A tyrosine on one helix of our target, a DUF4258 domain-containing protein from Cyanophyceae, is the landmark of this site: the tip of our nanobody's CDR2 loop gathers around its ring. Elsewhere, CDR3 and the framework settle against a target loop bearing an isoleucine.

Here is the target: MRVETQFLTPTEIGRELEKLTSKKMSGMQVNRILQEIKLQRKVANVWEPTILGRGLSIILPYTGKNNYSGFQVKWSTDVIGLIKYHIESDA

And here is the starting nanobody: EVQLVESGGGLVQPGRSLTLSCAASGFTIKNNILGWYRQAPGKQRELVAAIYYEIAFYADSVKGRFTISRDNAKNSIYLQMNSLRPEDTALYYCAGLDLNSDKDQYWGQGTQVTVSS

In silico complex, binder last:
């Protein structure tokens, strides 16, 4: 899948970061880094983009297992470079 | 006591340039993401540009014309706007986040940019 397709889940971002860094990166780790950068925060156990994160994300409804429905935050591929920079700068 | 103060707006002709400034006080910008939003009358506020350290992001509508930058010594960010168009007319806001609170997101008061013949 080409990076140009614009918005990815945290898990998909982790896969792209693994390609670039050769280190495994889970969706949970991606979410933590997005929080560290201040692009999102955890409110009532739900990830919520900040005012700057909303400029770089979309929130889409989805239906999961057993008729569960919820919302999925997807992030512009532009955040991949920012996350990579953050990891490499804080090392 | 966090404040973001925008300046540098004005009335300019199409094709001209302006530089907007946003001075932050009450927190240090160094390790933070900050950005510029704009809102034209009757439209939703939209992200124009954001900066984290030296990594900058731009809306597609301004890429190649606008440049965001930061000066940590002055605790400020800037937006250099070149080749201005009438559709860039909007109230421009600086946006930032309070590092000491998980709920506080800060906007400046805004600075008006009007691009007209």
């Amino acid at each position: 899948m080409r990076v140009e397709t614009q918005f990815l889940t945290p898990t998909e971002i982790g896969r792209e970061l693994e390609k670039l860094t050769s280190k495994k990166m889970s969706g949970m780790q991606v979410n933590r880094i997005l929080q560290e950068i201040k692009l999102q925060r955890k409110v009532a156990n739900v990830w919520e983009p900040t005012i700057l994160g909303r400029g770089l994300s979309i929130i889409l409804p989805y239906t999961g297992k057993n008729n569960y429905s919820g919302f999925q935050v997807k992030w512009s591929t532009d955040v991949i470079g920012l996350i990579k920079y953050h990891i490499e700068s804080d090392a | 006591e966090v404040q973001l103060v925008e300046s540098g707006g004005g009335l300019v002709q199409p094709g001209r340039s302006l530089t907007l400034s946003c001075a932050a006080s009450g927190f240090t910008i160094k390790n933070n993401i900050l950005g510029w939003y704009r809102q034209a009358p009757g439209k939703q506020r939209e992200l124009v540009a954001a900066i984290y350290y030296e990594i900058a992001f731009y809306a597609d509508s301004v890429k190649g014309r606008f440049t965001i930058s930061r000066d940590n010594a002055k605790n400020s960010i800037y937006l250099q706007m070149n080749s201005l168009r009438p559709e860039d007319t909007a109230l421009y806001y600086c946006a930032g986040l309070d590092l000491n609170s998980d709920k506080d997101q800060y906007w400046g008061q805004g600075t008006q940019v009007t691009v007209s013949s």

All structures and binding outcomes here are predictions, untested by experiment. Residues are numbered sequentially along each chain, with no antibody scheme. Each round makes its swaps in the working design, the best nanobody so far, and is judged against it.

We begin with Gly35→Leu and Phe57→Ile, which leave predicted affinity about the same. Leu35 in CDR1 rests on the target's Leu52, which glycine only grazed, while Ile57 in CDR2 keeps the ring's contacts with target Asp78 and Leu82. The pose shifts, trading contacts elsewhere, so gains and losses may cancel. We keep the starting design.

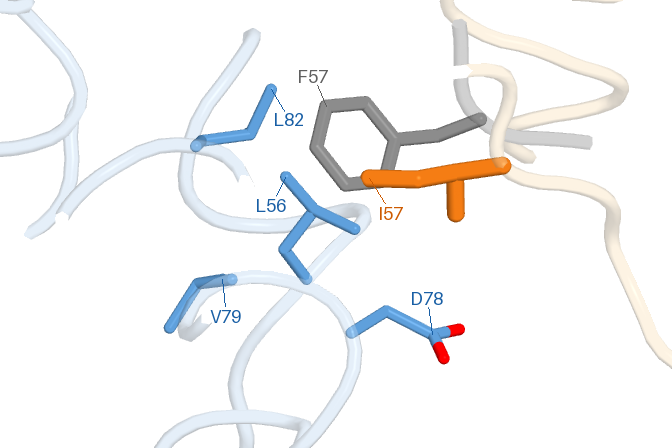
Phe57→Ile, with the old side chain in gray, the new one in orange, and target Leu56, Asp78 and Leu82 in blue. Dashes in these pictures mark polar contacts in a single prediction; the discussion ignores those that don't recur across predictions.

Next, Gly35→Met with Gln105→Phe underperforms in silico. Gln105 in CDR3 lies against target Thr50 and Ile51 and hydrogen-bonds to the Ile51 backbone, a bond phenylalanine's side chain cannot make. That loss may matter, but the variant cannot be placed reliably, and neither swap can be singled out.

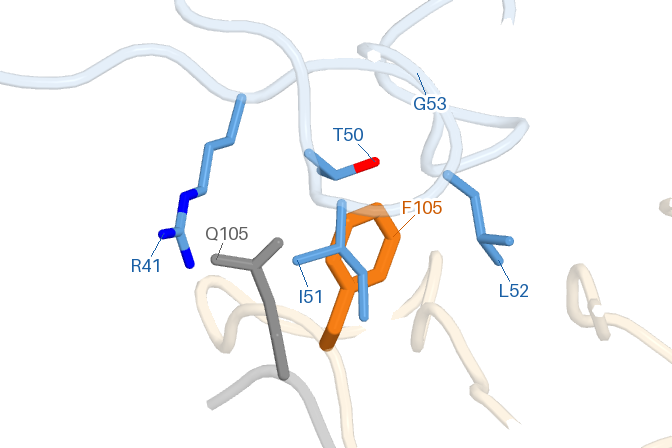
Gln105→Phe, laid onto the earlier design's pose, near target Thr50, Ile51 and Leu52.

Ile33→Tyr and Ala95→Leu together are expected to reduce affinity. Ile33 in CDR1 nestles among target Lys38, Leu39 and Leu52, and Ala95 in CDR3 skims target Ile51 and Leu52. Larger side chains could crowd this patch, though without a trustworthy pose that remains a guess.

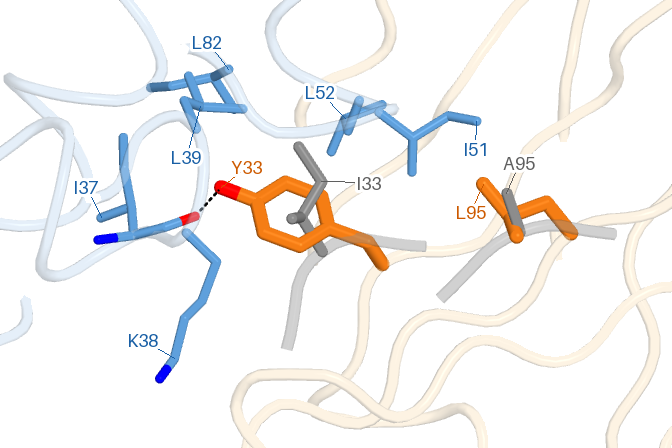
Ile33→Tyr and Ala95→Leu among target Lys38, Leu39, Ile51 and Leu52.

With Ile55→Val and Lys103→Arg, the modelled interface holds level. Valine in CDR2 retains isoleucine's contact with the landmark, target Tyr85, and adds nearby Leu82. The binder's residue 103 hardly reaches target Arg41 in either form. Neither swap is carried forward.

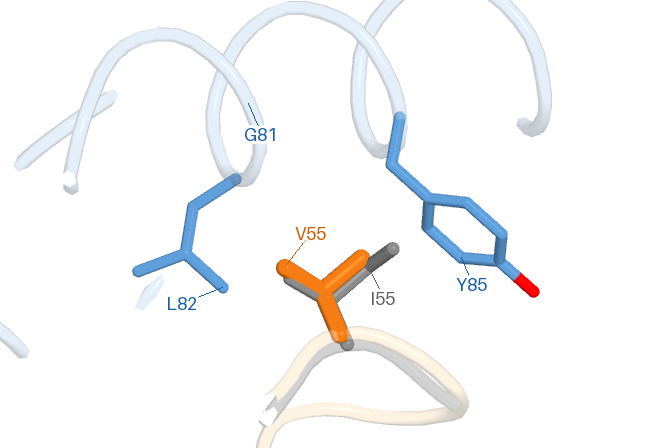
Ile55→Val beside target Gly81, Leu82 and Tyr85.

Ile55→Arg, on its own, is computed to be unfavorable. The isoleucine offers a compact, nonpolar surface to target Tyr85, and a long, charged chain plausibly suits that spot less well. No dependable pose shows where the arginine goes.

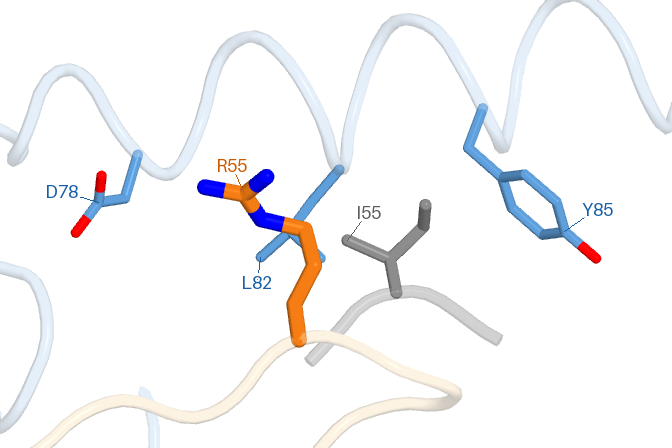
Ile55→Arg with target Asp78, Leu82 and Tyr85.

Now we pair Ile55→Val with Leu97→His, and the modelled interface improves. Val55 again touches target Leu82 as well as Tyr85, while His97 in CDR3 takes over leucine's place against target Lys38 and Thr50. Valine brought no clear gain in its earlier pairing, so histidine may be helping, perhaps by suiting these polar neighbors, but it is not tested alone. Both swaps enter the working design.

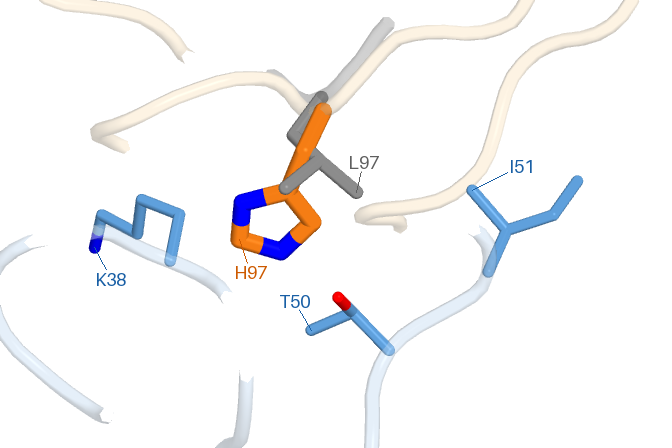
Leu97→His next to target Lys38, Thr50 and Ile51.

The variant with Ile33→Trp and Gln105→Asp is expected to be a weaker binder. Trp33 hydrogen-bonds to the backbone of target Ile37 and reaches Leu82, but gives up isoleucine's contact with Lys38. The shorter Asp105 almost lets go of target Ile51, and the binder's framework Tyr37 loses its hydrogen bonds to the target backbone at Ile51 and Gly55. Those losses may outweigh what tryptophan adds.

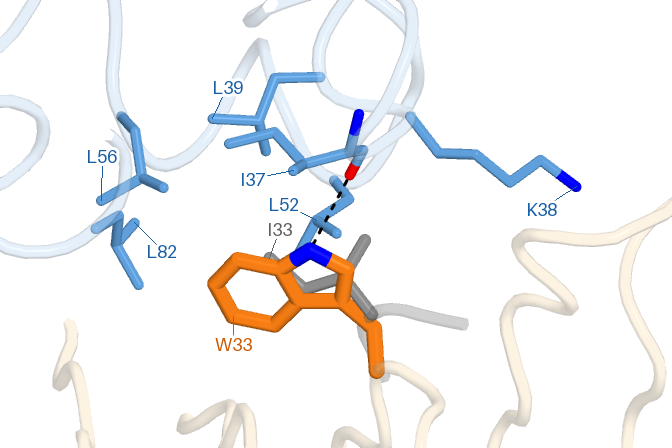
Ile33→Trp amid target Ile37, Lys38, Leu39, Leu52 and Leu82.

Phe57→Val is expected to enhance affinity greatly. The phenylalanine leans on target Leu56 and Asp78; valine keeps both and also meets Leu82, while the binder's Tyr52 comes to rest on target Tyr85. A smaller, branched side chain probably lets CDR2 seat more snugly against the helices. Here the credit belongs to a single swap, and we keep it.

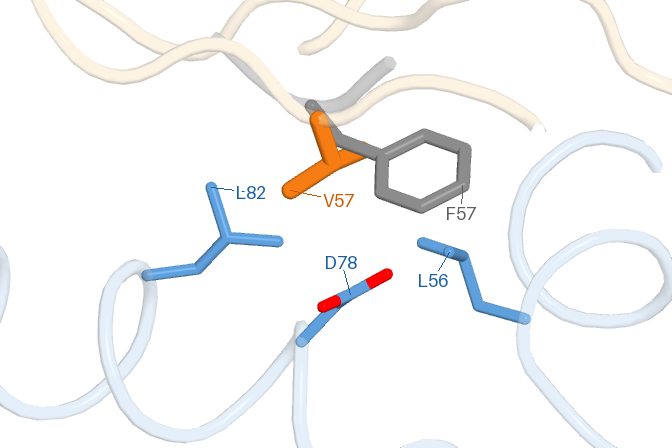
Phe57→Val facing target Leu56, Asp78 and Leu82.

Leu34→Gly with His97→Pro makes little difference in silico. In the current model, His97 touches target Lys38 and Thr50, hydrogen-bonding to Thr50 and to the Lys38 backbone; proline retains only the packing against Lys38. The binder's residue 34 stays marginal to target Leu52. New contacts, including a salt bridge from binder Asp98 to target Arg41, may compensate. The working design stands.

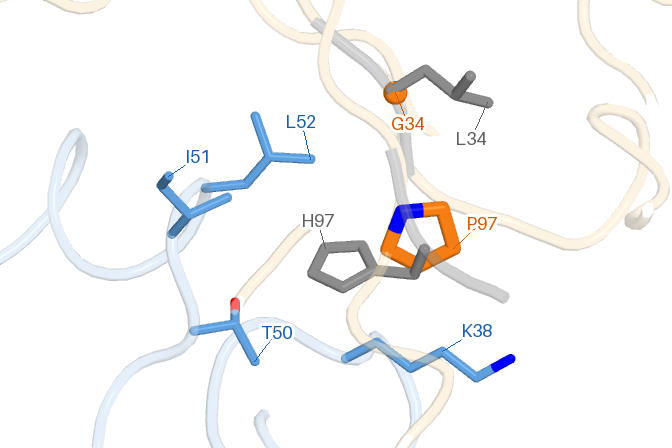
His97→Pro and Leu34→Gly near target Lys38, Thr50 and Leu52.

With Tyr52→Leu, the modelled interface deteriorates. This CDR2 tyrosine spans target Ile37 and Tyr85 and hydrogen-bonds to His86, whereas leucine reaches only Ile37. The binder's Tyr53 picks up a bond to His86, but apparently that cannot replace the missing ring and hydroxyl.

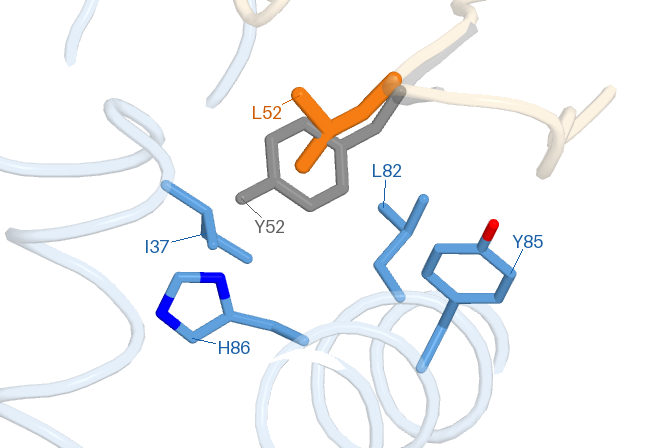
Tyr52→Leu with target Ile37, Tyr85 and His86.

The next round, Tyr53→Val plus Gln105→Trp, is computed to be strongly unfavorable. It removes both a ring that lies on target Tyr85 and the amide that bonds to the backbone of target Ile51. Either loss could matter, and the variant's placement is too uncertain to say more.

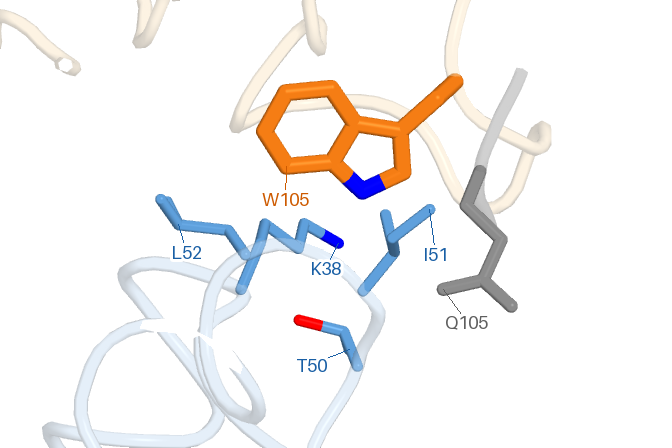
Gln105→Trp by target Lys38, Thr50, Ile51 and Leu52.

Tyr52→Thr and Glu54→Arg underperform in silico by a wide margin. Threonine gives up the tyrosine's contacts with target Ile37, Tyr85 and His86, and merely brushes Leu82. Arg54 lies along target Tyr85 much as glutamate did, so suspicion falls mainly on the threonine. The binder's Asp60 also ends up near target Asp78, where like charges may repel.

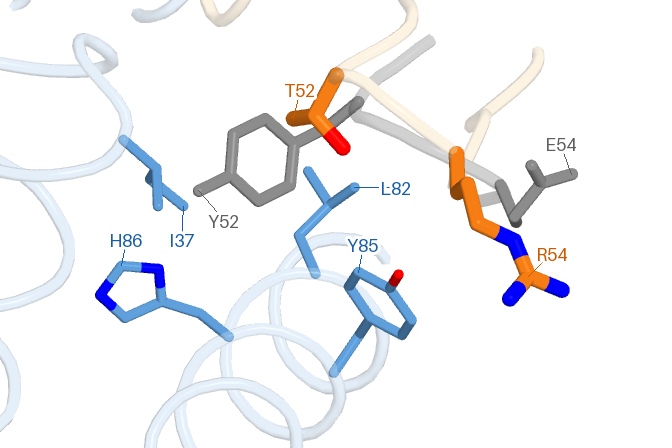
Tyr52→Thr and Glu54→Arg alongside target Ile37, Leu82, Tyr85 and His86.

In CDR3, His97→Val with Leu99→Arg is expected to make a stronger binder. Valine forfeits histidine's hydrogen bonds but stays against target Lys38 and Thr50 and adds the nonpolar Leu52. Where Leu99 only grazed target Lys38, arginine lies against it and hydrogen-bonds to the backbone of target Glu36. Better packing, longer reach or both could be responsible, and both swaps are carried forward.

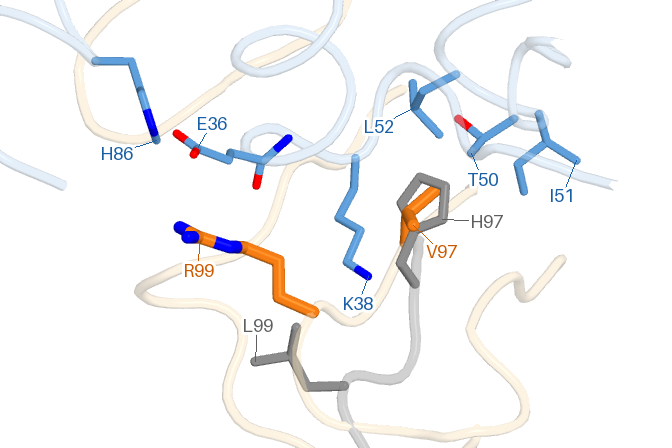
His97→Val and Leu99→Arg with target Glu36, Lys38, Thr50 and Leu52.

Gly35→Ala is expected to reduce affinity sharply. Either residue scarcely meets target Leu52, but the binder's Tyr37 loses its packing against target Ile51 and its backbone hydrogen bonds to Ile51 and Gly55, despite gaining contact with Leu52. The added methyl may nudge the framework out of position. Size alone cannot be the explanation, since leucine was tolerated here earlier, with a partner swap and a shifted pose.

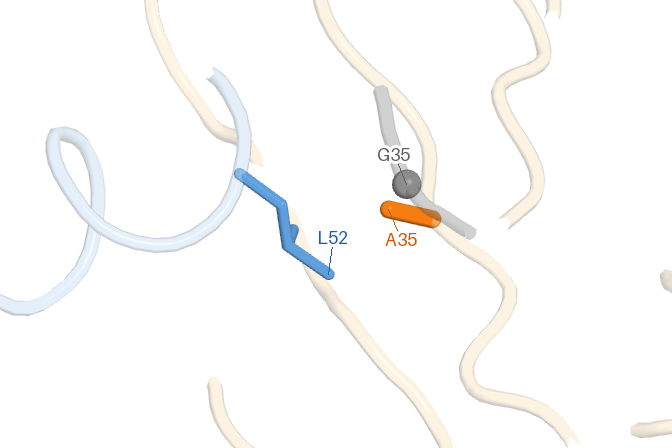
Gly35→Ala opposite target Leu52.

When we combine Tyr52→Phe and Val55→Ile, the modelled interface deteriorates. Phenylalanine holds on to target Ile37 but loses Tyr85 and His86, including the hydrogen bond. Ile55 touches target Leu82 and Tyr85 just as valine did, which suggests that the missing hydroxyl matters more. Farther off, binder Arg99 loses its bond to target Glu36.

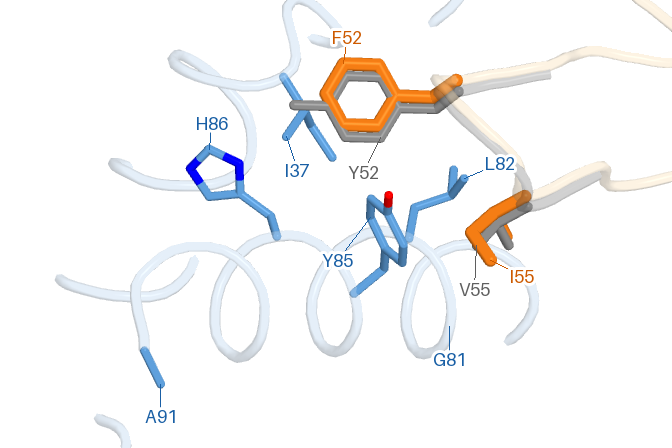
Tyr52→Phe and Val55→Ile near target Ile37, Leu82, Tyr85 and His86.

Ile33→Trp with Gly96→Ala is computed to be highly unfavorable. Tryptophan again trades target Lys38 for Leu82 and a bond to the Ile37 backbone, while the binder's residue 96 remains at the fringe of target Ile51 and Leu52. Binder Tyr52 slips off target Tyr85, and Arg99 loses its backbone bond. Added bulk from either swap may be unsettling the loops.

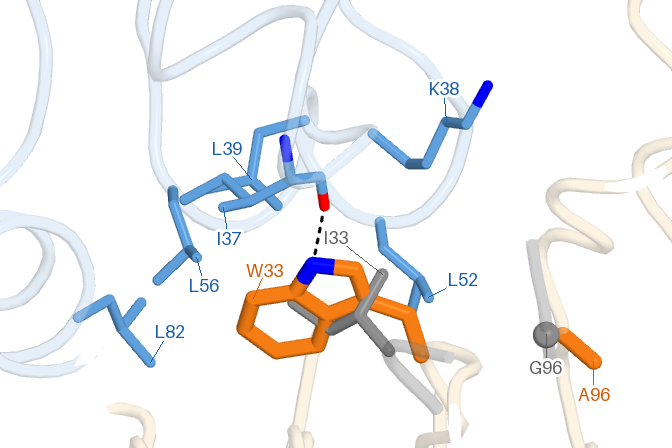
Ile33→Trp and Gly96→Ala with target Ile37, Lys38, Leu39, Leu52 and Leu82.

For Val57→Arg and Asp104→Tyr, we expect a much weaker binder. Arginine stays against target Asp78 and Leu82 and bonds to the Asp78 backbone, but abandons valine's contact with Leu56. In CDR3, Tyr104 rests on target Arg41 and Thr50 at the cost of aspartate's salt bridge to Arg41. Binder Arg99 loses its backbone bond too, so several losses may contribute.

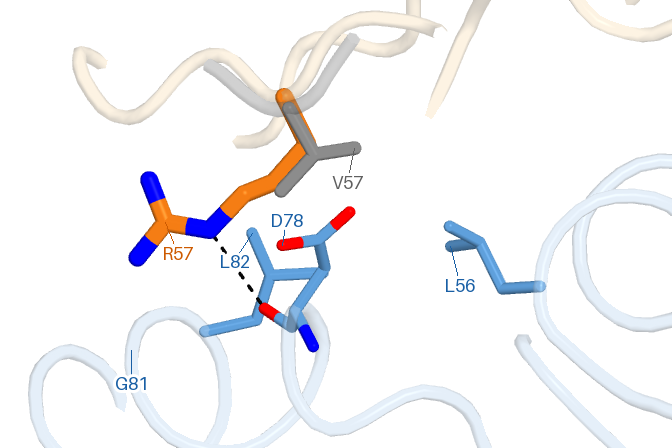
Val57→Arg beside target Leu56, Asp78 and Leu82.

Glu54→Arg alone leaves predicted affinity essentially unchanged. Both side chains lie against target Tyr85, so charge seems to matter little here. That supports blaming the threonine when this swap accompanied Tyr52→Thr. We stay with glutamate.

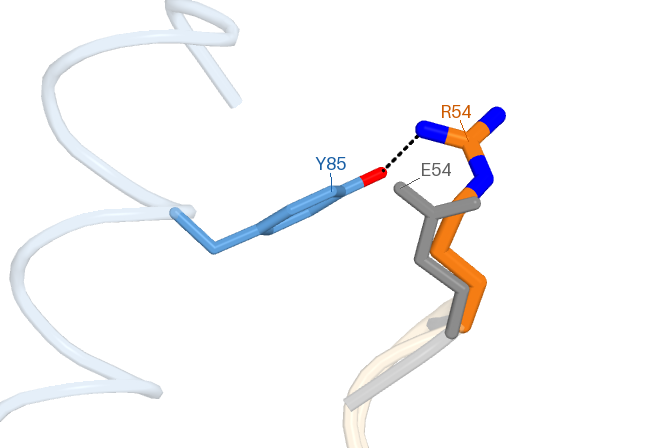
Glu54→Arg against target Tyr85.

Tyr53→Phe with Glu54→His performs on a par with the working design in silico. Both positions keep touching target Tyr85, and Phe53 also reaches target Ala91, without evident benefit. The hydroxyl of Tyr53 appears dispensable, and neither swap is adopted.

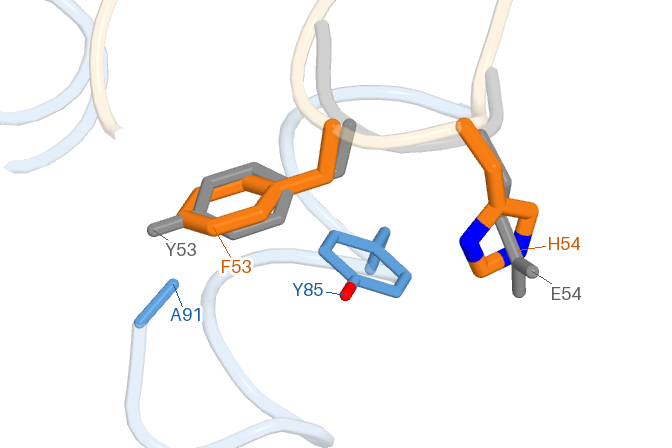
Tyr53→Phe and Glu54→His by target Tyr85 and Ala91.

The best design overall therefore carries Ile55→Val, Phe57→Val, Leu97→Val and Leu99→Arg. It far outperforms the start in silico, and its interface is predicted with confidence.

Its sequence is: EVQLVESGGGLVQPGRSLTLSCAASGFTIKNNILGWYRQAPGKQRELVAAIYYEVAVYADSVKGRFTISRDNAKNSIYLQMNSLRPEDTALYYCAGVDRNSDKDQYWGQGTQVTVSS

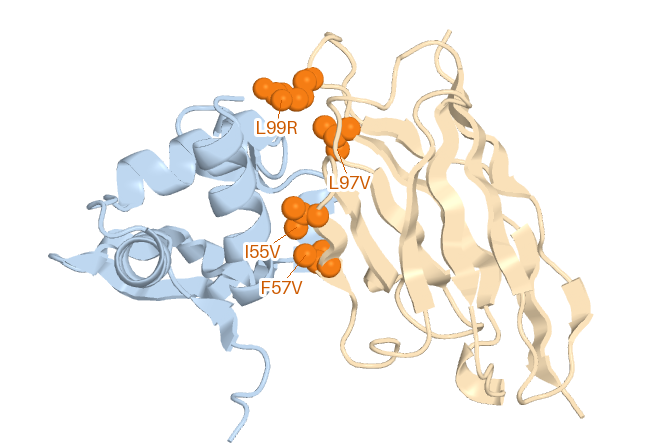
The whole final complex, with the target in pale blue, the binder in pale orange, and side chains that differ from the start as orange spheres.

So what does this target want from a binder? Against its Leu56, Leu82 and Tyr85, the predictions favor compact, nonpolar side chains in CDR2, most clearly valine at 57 and, less certainly, valine at 55. They favor tyrosine at binder position 52, with a ring for packing and a hydroxyl for target His86, while position 54 accepts either charge. In CDR3 they favor Val97 and Arg99 as a pair around target Lys38. They also support keeping the binder's Tyr37 and Gln105 bonded to the backbone of target Ile51, and its Asp104 paired with target Arg41, although none of these is changed in isolation.

On the binder, the predictions argue against arginine at 55 and alanine in place of Gly35. With less certainty, because the swaps came in pairs, they also argue against arginine at 57 and large aromatics at 33 or 105. The favored binder offers snug nonpolar side chains to the target's helices and preserves its hydrogen bonds to the target's backbone.